Student: One glutamate stands out on this target: it sits in a loop beside strands lined mostly with greasy side chains, and any binder has to deal with its charge. The target is 17114_t:CDS:1 from Glomeromycetes, with this sequence: MSVETSVSAPPPPISRYGNINSIKPIPIQRSGTLTIKELRPWIRGFDITCIILQHLSRRILKTQQEVELHSFLVADETAVCTLVIWENGQHYRGGDIIHITHGETRVHEGSLELTVNKNFGKIKIIDW
The starting binder is a nanobody: QVQLQESGGGLVQAGGSLRLSCAASGTIGSIYIQGWYRQAPGKEREFVATILSAELTVYADSVKGRFTISRDNAKNTVYLQMNSLKPEDTAVYYCAVVIKTNRAYAYWGQGTQVTVSS

Modelled complex:
């Protein structure tokens, strides 16, 4: 009688599908105001305020529809991270202080990225 | 209400050094991000360096290794030491300060000219 490789308890969600990196976790709700240091992968629903330090890249993502992604280095008093903006990314520049509602995080190429919920998220420039 | 005054700009030959200062005055609450930006004629404003409240420093790739940002909290003054200056460093340099209370507010200096001749 051997313990075989069949399912004996709920397996990890992705183990039955092999080693597939295309399966993305559903973000976990995190309400309230966070700092960059408090960010964790795959959370959503938080507010955060940061300054855009510099624009990093612009790329066109060819999915169901072509979208223009802009990446920025952002900071608050606790840390820095990469912010990815889906819409109107050309309107933001270094020196802008922004407030994000319905923020989200993801992991892209091993790095945590801050982004904004496509449906409910907003970015406000708190201008000087 | 915060006021920022930059100083230390001027004309210098390539390879030279300058030290910029940015003194903050007025109702100075919790300053949590201080930094420098620059703008050359006909170009967009460009990030140079910032110092976080935890004394972490971040530099633009174009200045890394040549510029050093530092802060004297007793004087509410931030400095930018600029070494090995190049003609492409020619710009108006602006100090920026972010103060956070229940909201975040950014304050900008009026700028100081740095001109690097070849």
């Amino acid at each position: 009688m051997s313990v075989e490789t069949s399912v004996s308890a709920p397996p990890p969600p992705i183990s039955r599908y092999g080693n597939i990196n295309s399966i993305k976790p559903i973000p976990i709700q995190r309400s309230g105001t966070l700092t960059i240091k408090e960010l964790r992968p795959w959370i959503r629903g938080f507010d955060i305020t940061c300054i855009i330090l510099q624009h990093l890249s612009r790329r066109i993502l060819k999915t169901q529809q072509e979208v223009e992604l802009h990446s920025f280095l952002v900071a608050d008093e606790t840390a820095v991270c990469t912010l990815v903006i889906w819409e109107n990314g050309q309107h933001y520049r270094g020196g802008d202080i922004i407030h994000i509602t319905h923020g989200e995080t993801r992991v892209h190429e091993g790095s945590l990225e801050l982004t904004v919920n496509k449906n409910f998220g907003k970015i406000k420039i708190i201008d000087w | 209400q915060v006021q920022l005054q930059e100083s230390g700009g001027g004309l210098v030959q390539a390879g030279g050094s300058l030290r910029l200062s940015c003194a903050a005055s007025g109702t100075i609450g919790s300053i949590y991000i201080q930094g420098w930006y620059r703008q050359a004629p006909g170009k967009e404003r460009e990030f140079v360096a910032t110092i976080l409240s935890a004394e972490l420093t971040v530099y633009a790739d174009s200045v890394k290794g040549r510029f050093t940002i530092s802060r004297d909290n007793a004087k509410n003054t931030v400095y930018l030491q600029m070494n090995s200056l190049k003609p492409e460093d020619t710009a108006v340099y602006y100090c920026a300060v972010v103060i956070k209370t229940n909201r975040a507010y950014a304050y900008w200096g009026q700028g100081t000219q740095v001109t690097v001749s070849s």
Residues are numbered sequentially along each chain. Where does that glutamate sit relative to the nanobody?

Tutor: It is the target's Glu77, and the binder's Tyr32, in CDR1, rests on it. Nearby, Ile33 covers the target's Ile51 and Asp76, while Leu52 in CDR2 lies on Ala75 and Ala79. The framework residue Tyr37 hydrogen-bonds to the target backbone at Ile52, Leu53 and Gly95. CDR3 reaches Ile97 and Trp128. These structures and every ranking that follows are computed, plausible perhaps, but not measured. "The parent sequence" means the best design so far.

Student: The first mutant combines Y32E with L56G. Tyr32 touches Glu77, and Leu56, in CDR2, only grazes the target's Thr78. What happens?

Tutor: Predicted affinity is essentially unchanged, so the parent sequence stays. Glu32 remains against Glu77 despite the like charge, and Gly56 makes little contact. Ala106 loses Trp128, but the backbones of the binder's Ala54 and Glu77 now hydrogen-bond. That gain may offset the charge clash, though the pair can't be separated.

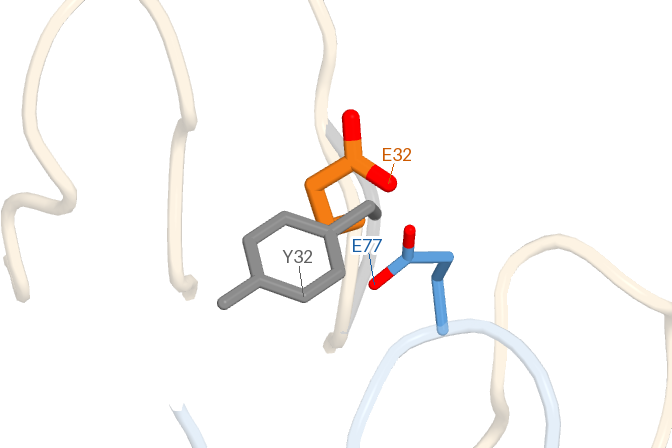
Y32E beside the target's Glu77, with the old binder laid onto the new pose; the old side chain is gray, the new one orange and the target blue. These views use one predicted model apiece and draw its polar contacts as dashes; the text follows the consensus of the predictions, so the two can differ.

Student: Next, A104T and Y105R, both in CDR3. Ala104 and Tyr105 make only loose contacts, mainly near the target's Ile97. Does changing them matter?

Tutor: This mutant is superior by the score and becomes the parent sequence. Thr104 now sits firmly on Ile97, while the Arg105 side chain hydrogen-bonds to the backbone of Trp128 and lies against that residue. A long, cationic side chain suits an aromatic neighbor, which probably helps, but the two mutations arrive together and share the credit.

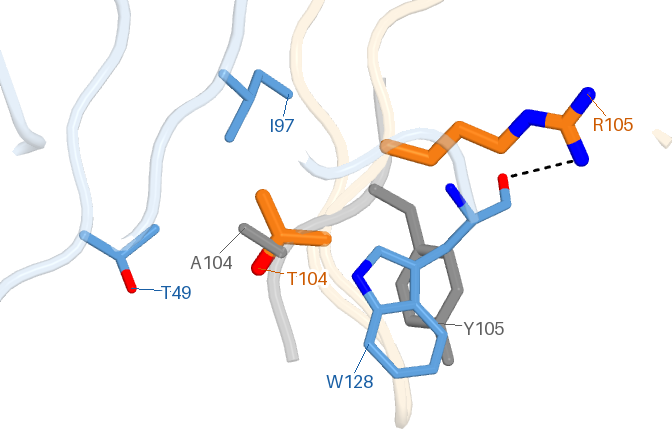
A104T and Y105R near the target's Thr49, Ile97 and Trp128.

Student: Now L52R with V98M. Leu52 touches Ala75, Glu77 and Ala79, and Val98, in CDR3, touches Ile97. Might an arginine pair with Glu77?

Tutor: Predicted affinity falls sharply, and the parent sequence is kept. Arg52 does lie on Glu77 and Ala79, and its side chain hydrogen-bonds to the backbone of Asp76, but it gives up Ala75. Met98 adds Ile51 to Ile97. The whole pose shifts, and Tyr37 loses its hydrogen bond to Leu53. Placing a charge among small, nonpolar alanines is a likely cost, with V98M a possible contributor.

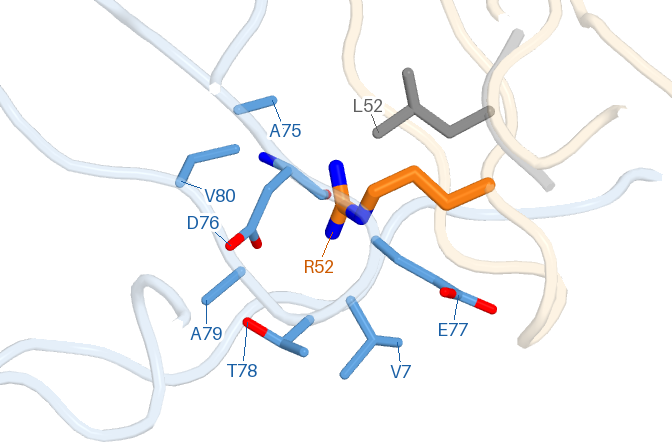
L52R near the target's Ala75, Asp76, Glu77 and Ala79.

Student: T104I is a single mutation. Thr104 rests on Ile97, so would a greasier side chain do more there?

Tutor: The score barely separates the two, and the parent sequence keeps Thr104. Ile104 rests on Ile97 just as threonine does. The hydroxyl therefore seems dispensable, and the extra greasiness seems to buy little.

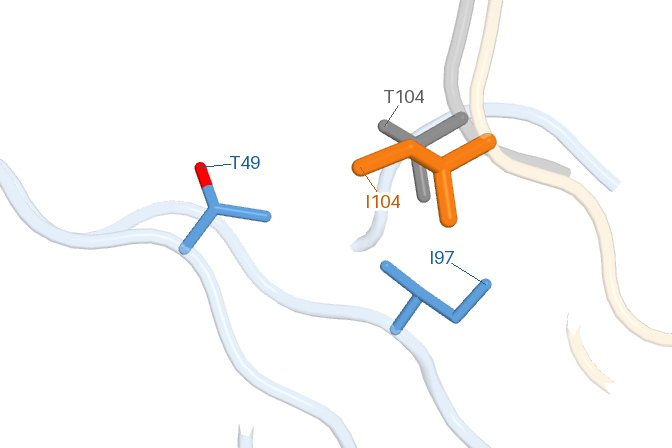
T104I beside the target's Thr49 and Ile97.

Student: Then I33L with A54G. Ile33 covers Ile51 and Asp76, and Ala54, in CDR2, shares a backbone hydrogen bond with Glu77. Leucine is hardly a big change, is it?

Tutor: Even so, the mutant is expected to be a weaker binder and is set aside. Leu33 only brushes Ile51, Leu53 and Ala75, and Gly54 has no steady contact. Ser53 takes over the backbone hydrogen bond to Glu77, but the pose shifts: Leu52 leaves Ala75 and Val58 leaves Leu53. Since leucine matches isoleucine in size and polarity, the lost packing probably reflects shape, or the glycine.

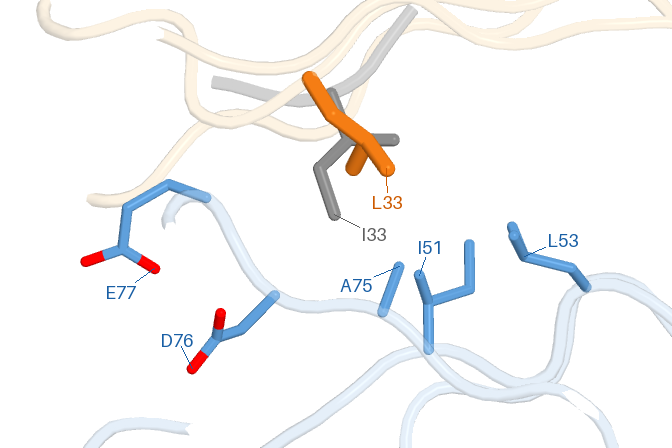
I33L near the target's Ile51, Leu53, Ala75 and Asp76.

Student: What about L52S and S53Q, side by side in CDR2? Leu52 covers Ala75, Glu77 and Ala79, while Ser53 touches Glu77.

Tutor: It is inferior by the score, so the parent sequence stands. Ser52 keeps Glu77 and hydrogen-bonds to its backbone through the side chain, but both alanines are uncovered. Gln53 still touches Glu77, and Tyr32 picks up Asp76. The likeliest cost is the greasy surface lost with Leu52, although S53Q could contribute.

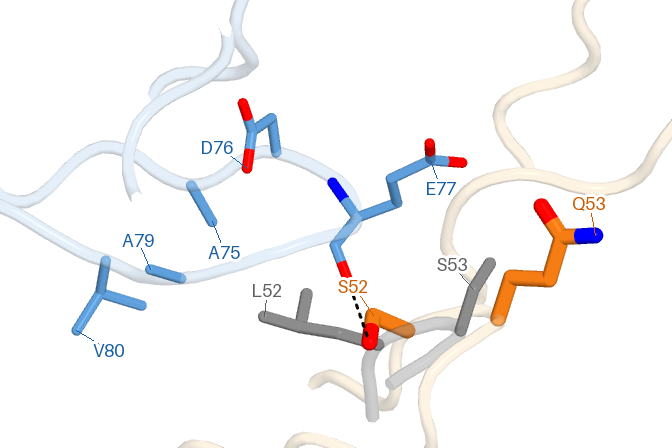
L52S and S53Q near the target's Ala75, Glu77 and Ala79.

Student: S53Y comes with R105V. Ser53 touches Glu77; Arg105 holds Trp128 by packing and by a hydrogen bond to its backbone. Which way does this go?

Tutor: It is predicted to bind more weakly, and the parent sequence remains. Tyr53 stays on Glu77 and adds a backbone hydrogen bond to it, and Ile33 gains Ala75. Val105, however, only grazes Ile97, so Arg105's hold on Trp128 is gone. Valine is too short and nonpolar to replace it, a plausible reason for the drop, though S53Y is not cleared.

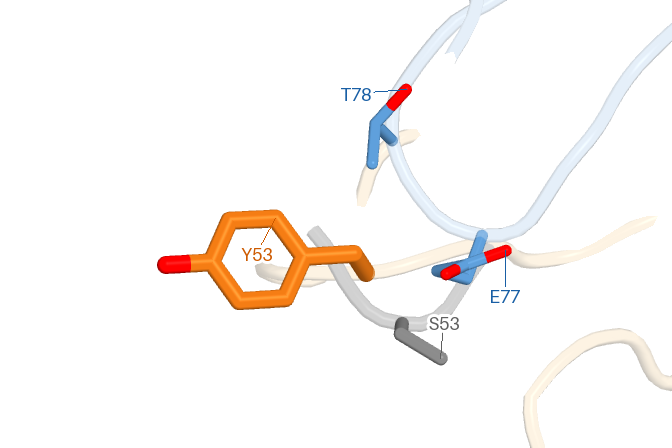
S53Y near the target's Glu77 and Thr78, with the old binder laid onto the new pose.

Student: I33A and S53T, then. Ile33 covers Ile51 and Asp76, and Ser53 touches Glu77. Is the isoleucine's bulk needed?

Tutor: Predicted affinity falls, and the parent sequence is retained. Ala33 has no steady contact with the target, and Thr53 merely brushes Glu77. Alanine is probably too small to fill the space isoleucine occupied, but the threonine may share the blame.

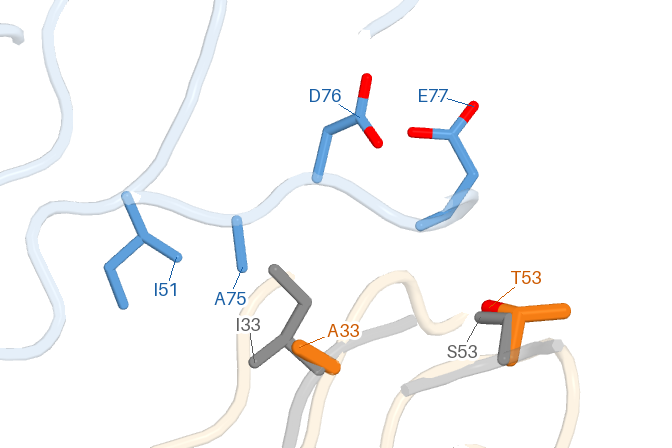
I33A and S53T near the target's Ile51, Asp76 and Glu77.

Student: The same two positions again, now I33D and S53N. The old contacts are the same: Ile51 and Asp76 for Ile33, Glu77 for Ser53.

Tutor: This one, too, is expected to be a weaker binder and goes no further. Asp33 only skims Ile51, Leu53 and Ala75, and Asn53 skims Glu77. The binder's Lys100 gains a salt bridge with Glu77, yet Tyr37 loses its hydrogen bonds to Ile52, Leu53 and Gly95. An acidic side chain fits poorly beside greasy residues and the target's own Asp76, which is likely part of the cost.

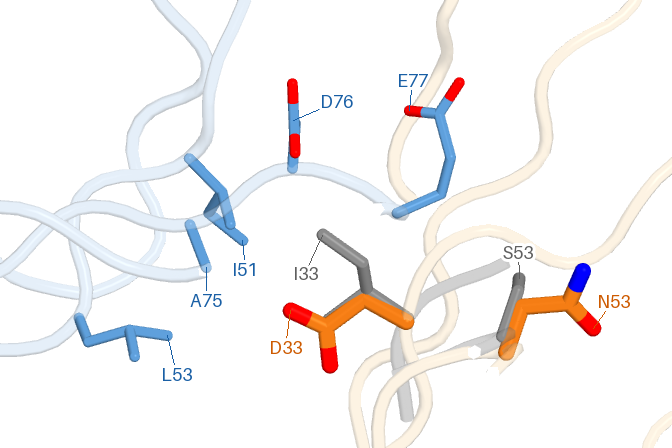
I33D and S53N near the target's Ile51, Ala75, Asp76 and Glu77.

Student: Y32P with L52F: Tyr32 sits on Glu77, and Leu52 covers Ala75, Glu77 and Ala79. Could a larger greasy ring cover more?

Tutor: It is far inferior by the score, and the parent sequence holds. Pro32 still touches Glu77. Phe52 reaches Ala75 and Val80 but abandons Glu77 and Ala79. The pose moves, Tyr37 loses Leu53 and Thr104 loses Ile97, while Lys100 gains a salt bridge with Glu77. The ring may simply be too big for the site, but proline could also disturb CDR1.

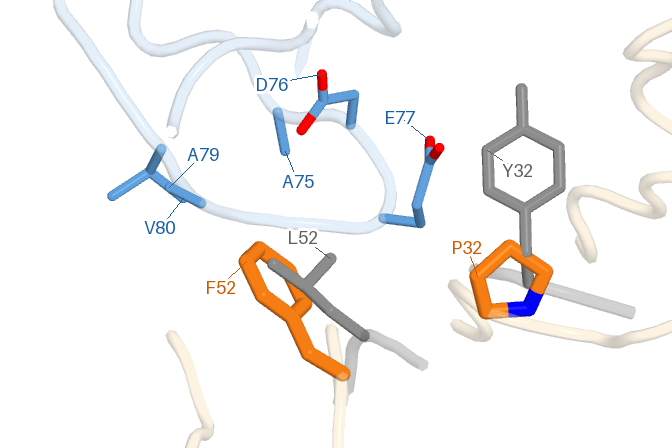
Y32P and L52F near the target's Ala75, Glu77, Ala79 and Val80.

Student: Y32L and A106I next. Tyr32 is on Glu77, and Ala106, in CDR3, rests on Ile97.

Tutor: The mutant is predicted to bind more tightly and becomes the new parent sequence. Leu32 stays on Glu77, and Ile106 covers Gly95 as well as Ile97. Ile33 gains Ala75 and Ala54 gains Thr78, while Leu52 loses Ala75 and Thr104 loses Ile97. More greasy surface against Ile97 is a reasonable explanation, but the share owed to Y32L is unknown.

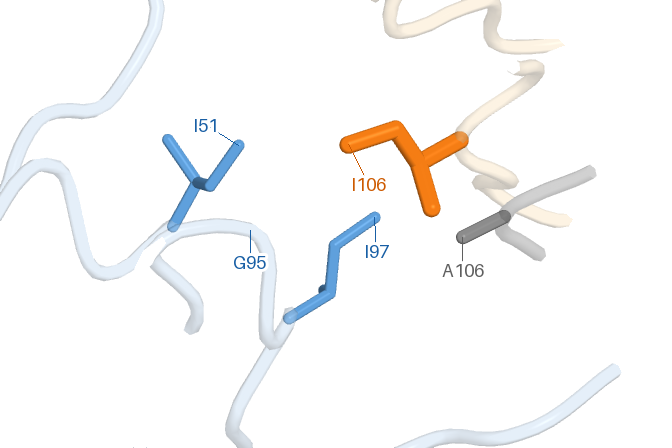
A106I near the target's Ile51, Gly95 and Ile97.

Student: From that parent sequence, L32V and L52F. Leu32 touches Glu77; Leu52 touches Glu77 and Ala79. Does phenylalanine fare differently in this background?

Tutor: No: predicted affinity drops steeply, and the parent sequence is unchanged. Val32 keeps Glu77, while Phe52 again trades Glu77 and Ala79 for Ala75 and Val80. Lys100 gains its salt bridge with Glu77 and Thr104 regains Ile97, but Ala54 loses both Glu77 and Thr78, and Leu56 loses Val80. Phe52's size is again the suspect, since it is common to both mutants.

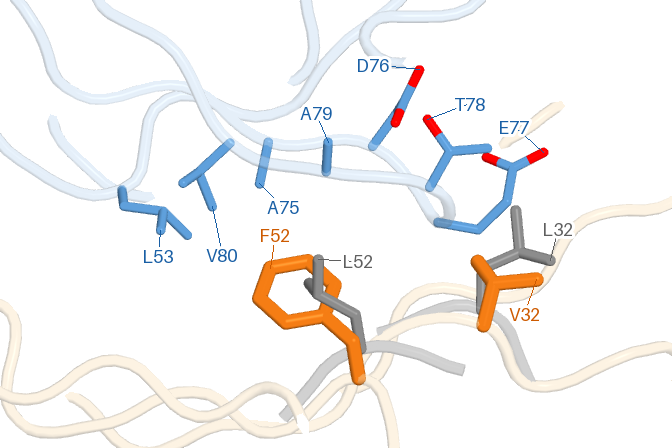
L32V and L52F near the target's Ala75, Glu77, Ala79 and Val80.

Student: L56S and I106T both trade grease for a hydroxyl. Leu56 covers Ala79 and Val80, and Ile106 covers Gly95 and Ile97.

Tutor: The ranking hardly moves, so the parent sequence stays. Ser56 has no steady contact, and Val98 lets go of Ile97. The Thr106 side chain, though, hydrogen-bonds to the backbone of Gly95. That polar contact may make up for the lost packing.

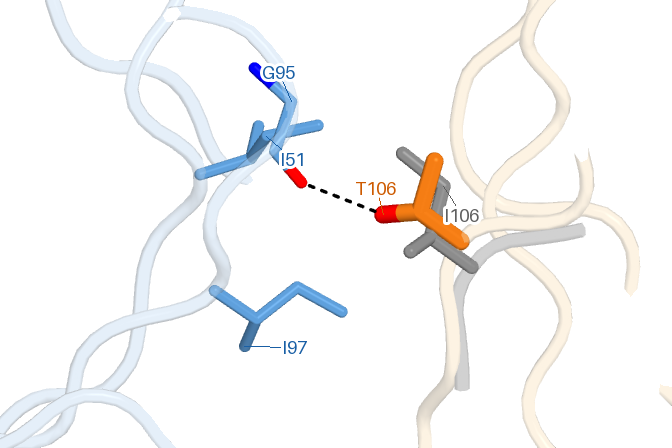
I106T near the target's Ile51, Gly95 and Ile97.

Student: I106F stands alone. If Ile106 does well on Gly95 and Ile97, would a bigger side chain do better?

Tutor: It is predicted to bind far more weakly, and Ile106 is kept. Phe106 actually touches more, adding Ile51 to Gly95 and Ile97. But Tyr37 loses its hydrogen bonds to Ile52 and Gly95, and Ala54 loses its backbone bond to Glu77. The bulky ring probably costs more in its surroundings than it gains.

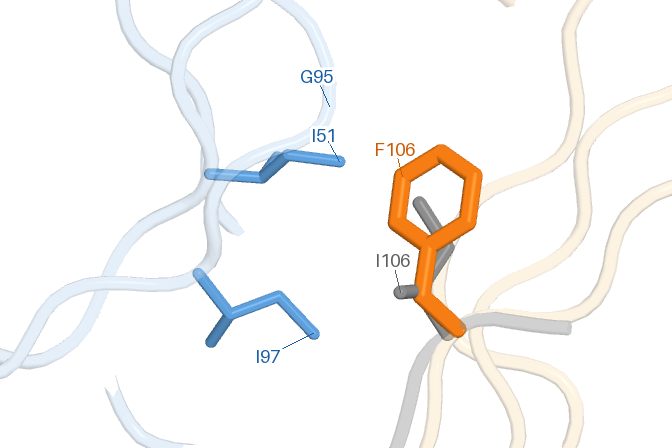
I106F near the target's Ile51, Gly95 and Ile97.

Student: L52I is also alone. Leu52 lies on Glu77 and Ala79. Does the branching matter?

Tutor: Not noticeably: the two score about level, and the parent sequence keeps leucine. Ile52 holds Glu77 but leaves Ala79. Tyr37 loses Ile52 of the target, and Ala54 loses Glu77 and Thr78. Those losses would suggest a weaker binder, so the contacts don't explain the tie.

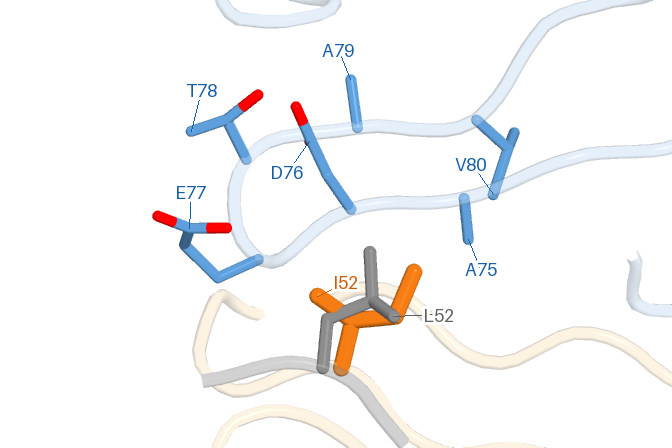
L52I near the target's Ala75, Glu77 and Ala79.

Student: And S53R, on its own? Ser53 now only brushes Glu77.

Tutor: It is superior by the score and becomes the parent sequence. Arg53 settles firmly against Glu77. Opposite charges, plus a longer reach, offer a natural reason.

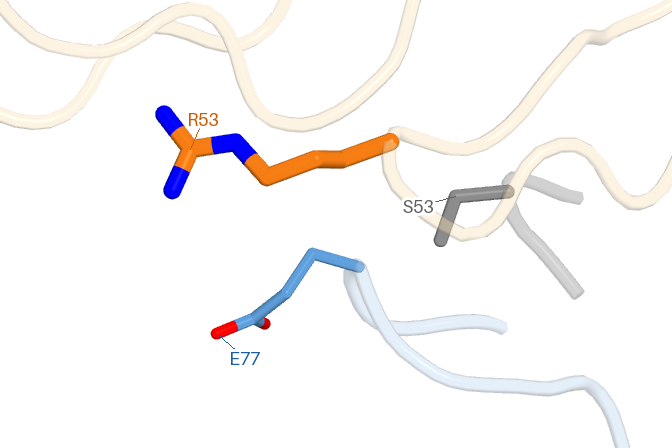
S53R beside the target's Glu77.

Student: So which design ranks best overall?

Tutor: That S53R mutant, which carries Y32L, S53R, A104T, Y105R and A106I and is far superior to the start by the score. Its sequence: QVQLQESGGGLVQAGGSLRLSCAASGTIGSILIQGWYRQAPGKEREFVATILRAELTVYADSVKGRFTISRDNAKNTVYLQMNSLKPEDTAVYYCAVVIKTNRTRIYWGQGTQVTVSS

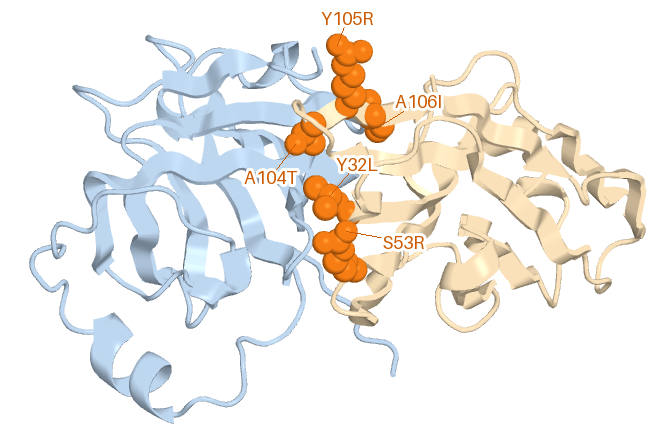
The whole final complex, target pale blue and binder pale orange, with the side chains that differ from the start as orange spheres.

Student: What does this target want from a binder?

Tutor: Around Glu77, the predictions favor a positive charge at position 53; arginine is the one change there tested alone and ranked higher. Charge is not welcome everywhere, though. Position 52 favors a medium-sized greasy side chain, leucine or isoleucine, while arginine, serine and phenylalanine all rank lower, each with a partner mutation. Position 33 favors isoleucine: leucine, alanine and aspartate all do worse, again in pairs.

In CDR3, arginine at 105 looks valuable for holding Trp128, though it was only tested in pairs. Position 104 accepts threonine or isoleucine against Ile97. Position 106 suits isoleucine, may tolerate threonine, and should avoid phenylalanine. Leucine at 32 belongs to a favorable pair, but its own effect is unresolved. Position 56 appears forgiving. It also seems wise to preserve Tyr37's hydrogen bonds to the target backbone, since several weaker-ranked mutants lose some of them. More contact alone is no guarantee: a side chain must fit without disturbing its neighbors.